The nanobody covered a largely hydrophobic surface of a DJ-1/PfpI domain-containing protein from Eubacteriales, where several helices surround a strand. In the starting model, CDR3 lay across this surface, while framework and CDR2 residues met a helix at its edge. All structures and binding effects described here were computed, and none was measured.

Target: MGESDAVRKAILAMNDAGKIVAAVCAAPGVLGKYGLLEGKTACSFPQHEKNLIGATVVREPVVVDGNIVTSRGLGTTMDFGLKLLELLEGKEKSDEIAHKTVYREKN

Starting nanobody: QVQLVETGGGLVQTGGSLRLSCKASGRDGSILITGWFRQAPGKERDFVAKILWSYGTATYADSVKGRFTISRDNASNMVYLLMNNLKPEDTAVYYCAAVWTFPLGDGRPVYGLYWGQGTQVTVSS

The predicted pose of the binder on its target:
Amino acid sequence: MGESDAVRKAILAMNDAGKIVAAVCAAPGVLGKYGLLEGKTACSFPQHEKNLIGATVVREPVVVDGNIVTSRGLGTTMDFGLKLLELLEGKEKSDEIAHKTVYREKN
Amino acid sequence: QVQLVETGGGLVQTGGSLRLSCKASGRDGSILITGWFRQAPGKERDFVAKILWSYGTATYADSVKGRFTISRDNASNMVYLLMNNLKPEDTAVYYCAAVWTFPLGDGRPVYGLYWGQGTQVTVSS
Repeated sequence: MGESDAVRKAILAMNDAGKIVAAVCAAPGVLGKYGLLEGKTACSFPQHEKNLIGATVVREPVVVDGNIVTSRGLGTTMDFGLKLLELLEGKEKSDEIAHKTVYREKN
Repeated sequence: QVQLVETGGGLVQTGGSLRLSCKASGRDGSILITGWFRQAPGKERDFVAKILWSYGTATYADSVKGRFTISRDNASNMVYLLMNNLKPEDTAVYYCAAVWTFPLGDGRPVYGLYWGQGTQVTVSS
């Protein structure tokens, strides 16, 4: 209960306009409580999965469903960041950064 | 609500200059990253430049390095793109974009990606 009503309204307006709304760890649960996840697939930190109200909970590093992007926690933050980069700058740029940071590369 | 409004587009001759401006407004949350993208007719939207709001670190597409400069003014929430030595291939609608953060009560952010409506830049021979 720490966020202001103004912040809640801003997030709801962003979602209503179809803007990308992205959250990781516990924050996806707040989106669920605000009603943004109804009928969508989503993920969060395990203890907050109960807060993904109306969602089909999936346990993938990053989930994109329409305008909503969710991720699970510290261990998936690179996945989350690369997805946001892809949505902003395109897949080619995101793949370039993944390669430069040796993200999940074995060789 | 967050709004991005571009101005400064227009018609200019090859070799000329233009300065694009983007006013970013929103009373809740703050800017994390801003940037410029462009879209020529029949083409996909291309990255042009971005700037990290806090440190002012700029990144450019290879096609504009040395010719374009992105800057921002924290006090006015303005982002600028100074375009020098313009070429016909720079002709496009230029879009301002931002990654905005909204802090929750525990300080964790919710992120939003915003785009402006665009401003036309036309570079004539």

Numbering is sequential along each chain. Every substitution was made in the binder and compared with the baseline, the best design up to that point.

## Trial 1: V99W

V99 in CDR3, which only grazed target L88, was changed to tryptophan. Predicted affinity fell sharply. The model could not place the variant reliably, and valine's marginal contact did not explain why.

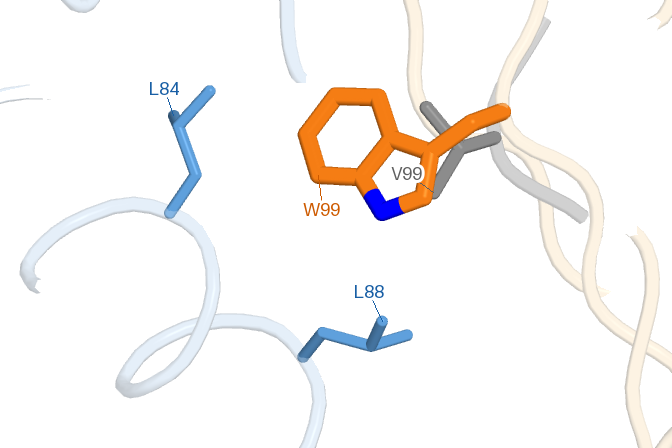
V99W near target L84 and L88, with the old side chain in gray, the new one in orange and target residues in blue. Each close-up shows one of several predicted models, with close polar atoms joined by dashes; the text counts only contacts that most of the models share.

## Trial 2: K50S

Serine replaced K50 in CDR2, which lay against target E89 and formed a salt bridge with it. Computed binding went down steeply. No dependable pose emerged, probably because short, neutral serine could not replace the charge pairing.

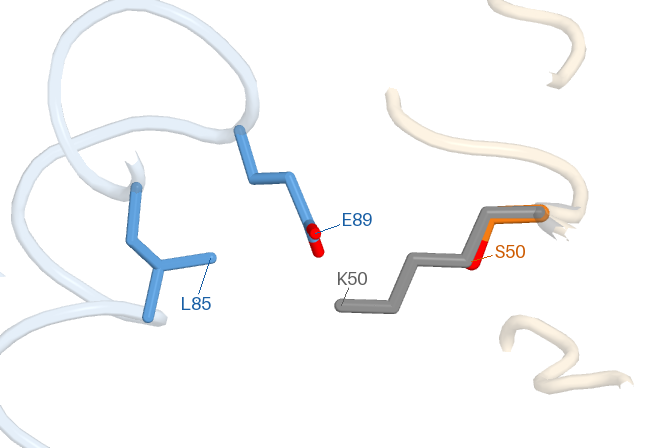
K50S overlaid on the baseline pose, with target L85 and E89.

## Trial 3: D28S and R108M

D28 in CDR1 rested on target A6, and R108 in CDR3 on target A26. With serine and methionine in their places, the design outperformed the baseline in silico, and both were kept. S28 brushed target A6, V7 and A10, while M108 settled on target V24. Removing charges beside nonpolar residues may have helped, though neither substitution was tested alone.

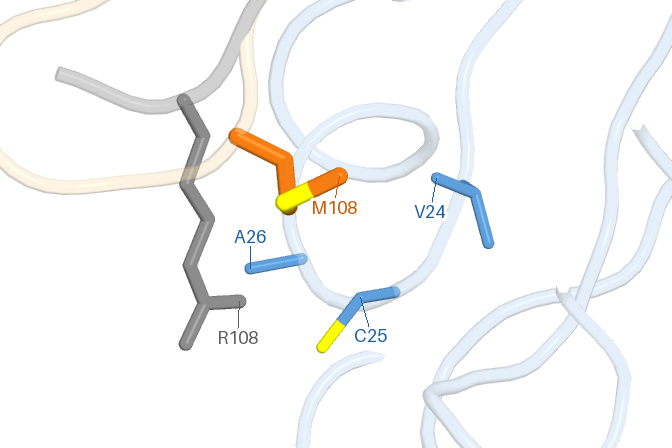
R108M with target V24, C25 and A26.

## Trial 4: K50G

K50, still salt-bridged to target E89, was changed to glycine. The variant was far inferior by the score and had no well-defined pose. As with serine, losing the positive charge was the likely cause.

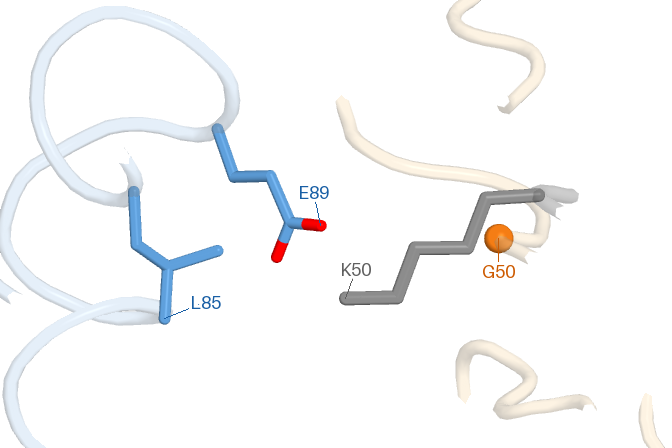
K50G with target L85 and E89.

## Trial 5: V99W

Tryptophan again replaced V99 and its faint contact with target L88, now alongside S28 and M108. Predicted affinity rose sharply, and this became the baseline. W99 packed against target I20, A22, L84, L87 and L88 and hydrogen-bonded to the L84 backbone, although binder F102 lost contact with target I11.

The large ring apparently filled a hydrophobic space that valine could not. Given trial 1, its benefit depended on D28S, R108M or both, for reasons the contacts did not reveal.

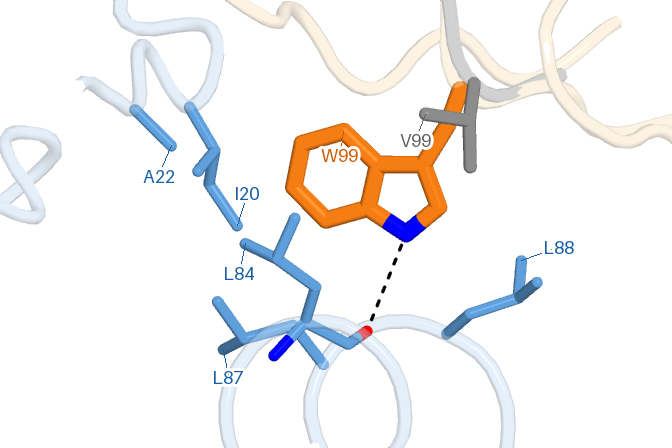
V99W among target I20, A22, L84, L87 and L88.

## Trial 6: P103Y

P103 in CDR3, at the fringe of target V7, became tyrosine. Computed binding was essentially unchanged, and the baseline stayed. Y103 also only skimmed V7, while binder M108 shifted from target V24 to A26 and A27. The position seemed too peripheral for a larger ring to matter.

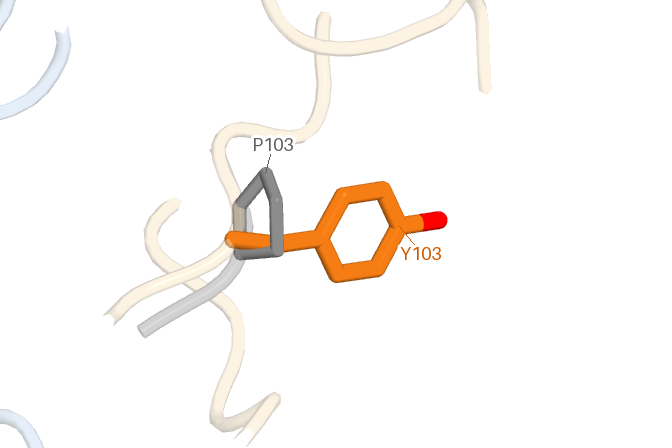
Close-up of P103Y, with no target residue near enough to be drawn.

## Trial 7: L104I and L113A

Two CDR3 leucines were changed, L104 to isoleucine and L113 to alanine. L104 sat on target A27 and V30, while L113 touched target I20 and L87 and formed a backbone hydrogen bond with I20. The pair underperformed badly in silico, leaving the pose uncertain. Lost bulk at 113 or altered branching at 104 could have been responsible.

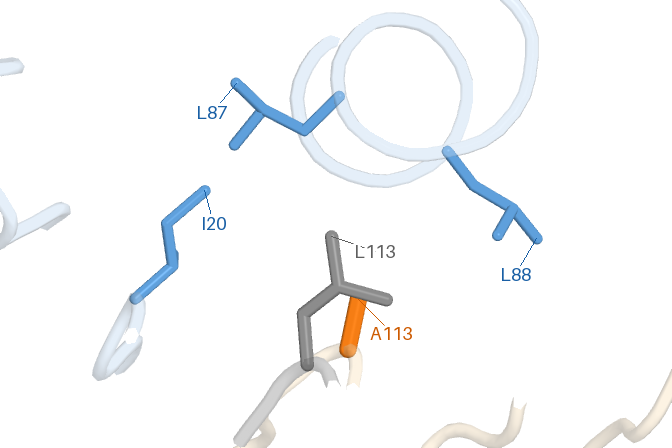
L113A overlaid on the baseline pose, with target I20, L87 and L88.

## Trial 8: P109V

Valine replaced P109 in CDR3, which lightly touched target A22 and A27. Predicted affinity fell a long way, and no reliable placement was found. With so little direct contact at stake, the proline may have mattered for the loop's shape.

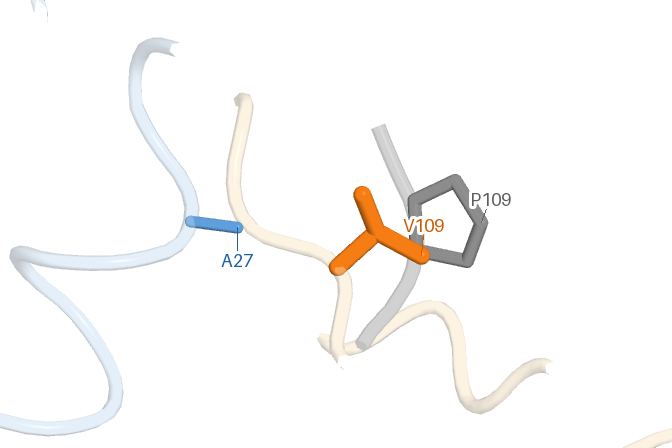
P109V overlaid on the baseline pose, with target A27.

## Trial 9: Y114A

Y114 in CDR3, lying against target M14 and K19, was trimmed to alanine. Computed binding went up, and the substitution was carried forward. A114 barely reached K19, but binder V2 now packed on M14 and made a backbone hydrogen bond to K19, and binder F102 regained target I11. Removing the ring probably let the nanobody's N-terminus move in.

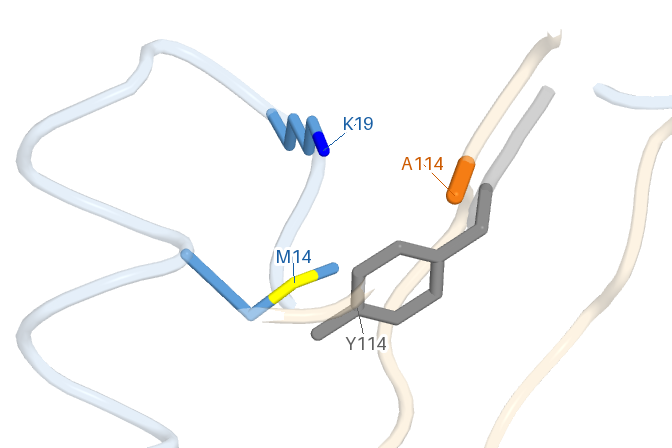
Y114A with target M14 and K19.

## Trial 10: L113F

Phenylalanine was tried at L113, which contacted target I20 and L87. The result was much inferior by the score. F113 kept the packing and backbone bond with I20 but traded L87 for L88, and binder A114 gained contact with target K19. However, binder W99 lost target A22 and its bond to L84, and binder V2 lost its bond to K19. The larger ring seemed to displace its neighbors.

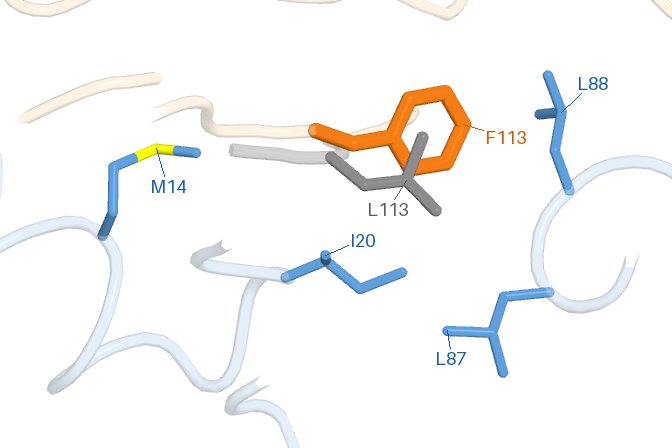
L113F with target M14, I20, L87 and L88.

## Trial 11: F102K and Y111L

In CDR3, F102 covered target A10, I11 and M14, while Y111 lay on target A22 and F80 and paired with the A22 backbone. They became lysine and leucine, respectively. Predicted affinity fell heavily, with no trustworthy pose. Both aromatic rings had been removed from nonpolar contacts, so their separate roles were unresolved.

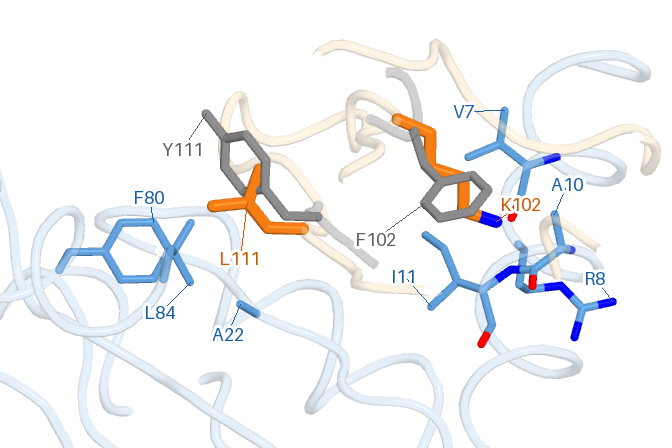
F102K and Y111L overlaid on the baseline pose, with target residues including A10, I11, A22 and F80.

## Trial 12: F102R

Arginine alone replaced F102 and its contacts with target A10, I11 and M14. This variant greatly underperformed in silico and could not be placed with confidence. A charged side chain was presumably a poor match for that nonpolar helix face.

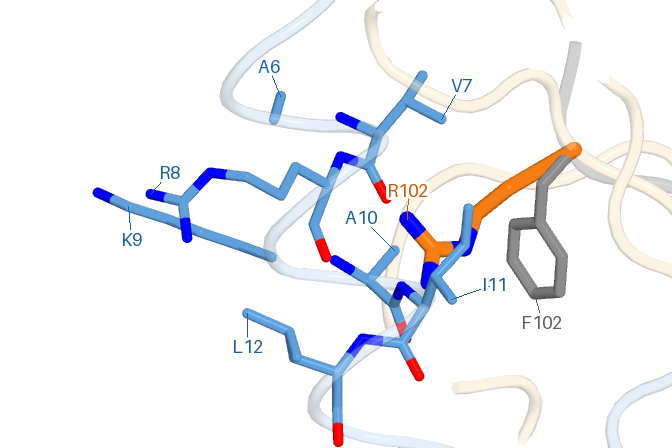
F102R overlaid on the baseline pose, with target residues including V7, R8, A10 and I11.

## Trial 13: K50H and L104Q

Histidine replaced K50, the partner of target E89, and glutamine replaced L104, which rested on target A27 and V30. Computed binding went far down, and the pose was unresolved. Mostly neutral histidine may have lost the salt bridge, and polar glutamine may have suited its hydrophobic site poorly. Either could account for the drop.

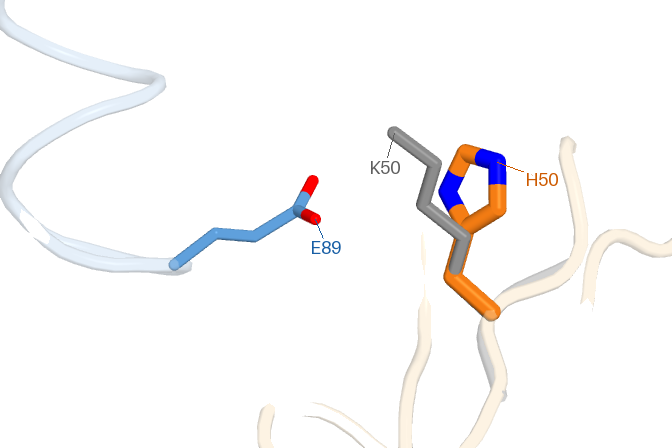
K50H overlaid on the baseline pose, with target E89.

## Trial 14: V110W

V110 in CDR3, nestled against target I11 and L31, was enlarged to tryptophan. By the score, the design was markedly inferior. No credible pose resulted, suggesting that the site had too little room for the ring.

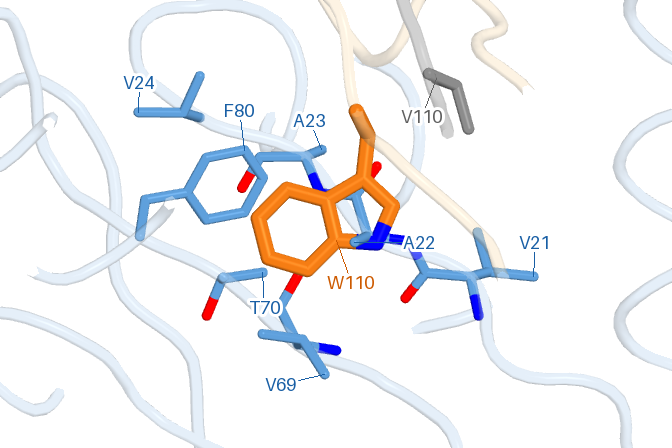
V110W overlaid on the baseline pose, with target residues including V21, A22, V24 and F80.

## Trial 15: F102K

Lysine was now tried by itself at F102, over target A10, I11 and M14. Predicted affinity fell steeply, again without a reliable pose. Together with the arginine result, this pointed to a need for hydrophobic packing here. It also left the effect of Y111L unknown.

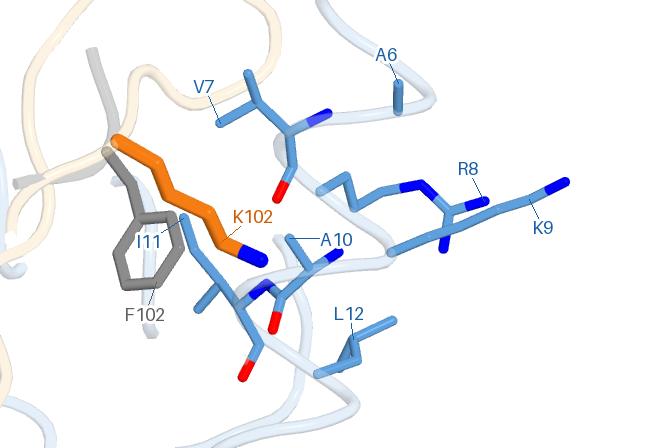
F102K overlaid on the baseline pose, with target residues including V7, R8, A10 and I11.

## Trial 16: G112I

G112 in CDR3, just touching target M14 and I20, became isoleucine. The variant underperformed by a wide margin in silico, and its placement was uncertain. Because binder Y111 and L113 both bonded to the target's backbone, a branched side chain between them may have crowded or distorted that pairing.

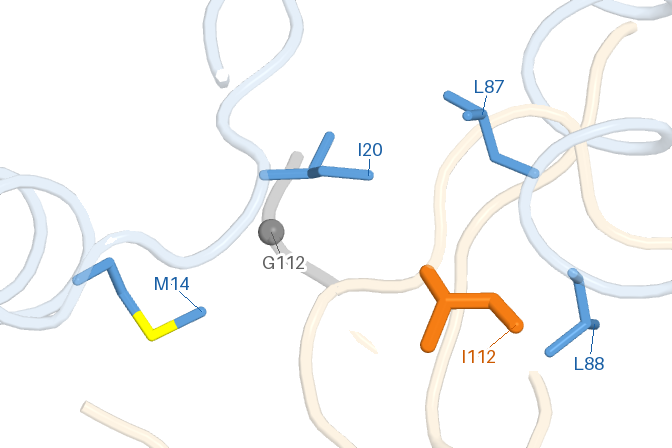
G112I overlaid on the baseline pose, with target M14, I20, L87 and L88.

## Trial 17: I33W

Tryptophan replaced I33 in CDR1, which scarcely reached target L88. Computed binding went down substantially. W33 and binder L113 both gained packing on L88, and binder W100 on target M14. However, the K50 salt bridge, V2's bond to target K19 and W99's contact with target A22 disappeared, and binder E44 approached the like-charged target E92. The added bulk probably shifted the whole interface.

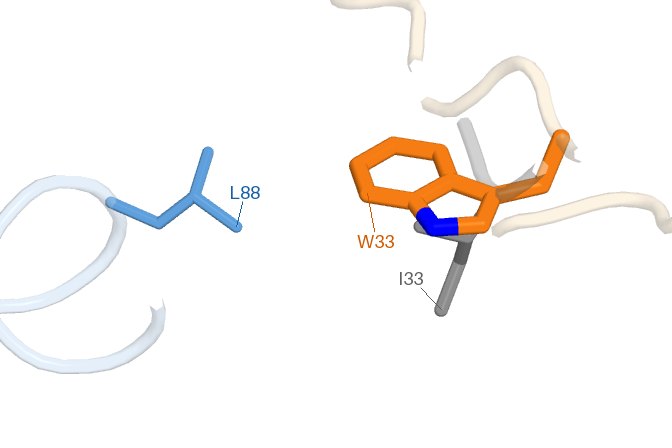
I33W with target L88.

## What the predictions favor

The best design came from trial 9 and carried D28S, V99W, R108M and Y114A. It far outperformed the starting nanobody in silico, with a confidently modelled interface.

Final nanobody: QVQLVETGGGLVQTGGSLRLSCKASGRSGSILITGWFRQAPGKERDFVAKILWSYGTATYADSVKGRFTISRDNASNMVYLLMNNLKPEDTAVYYCAAWWTFPLGDGMPVYGLAWGQGTQVTVSS

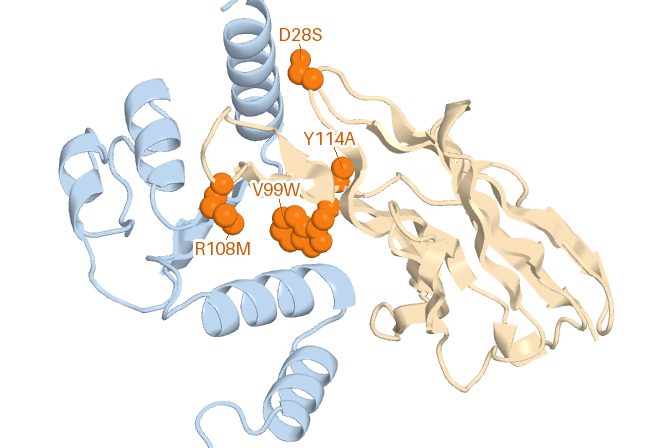
The final complex, with the target in pale blue, the binder in pale orange and the side chains that differ from the start as orange spheres.

The predictions favored a hydrophobic CDR3 fitted closely to this target. Binder W99 filled the patch around target I20, L84 and L87, but helped only once S28 and M108 were present. F102 suited the helix face at target A10, I11 and M14, while the smaller V110 and L113 suited their sites better than the aromatic replacements tried. L104 and Y111 added packing, although neither was changed alone.

Backbone bonds from binder Y111 and L113 to target A22 and I20 held the loop, with proline favored at 109 and glycine at 112. A small residue at 114 appeared to leave room for binder V2. At the edge, the models favored lysine at 50 opposite target E89, beside framework F37, F47 and W115 on target L88 or E89. They argued against removing that lysine, placing a positive charge at 102, or adding bulk at 33, 110, 112 or 113.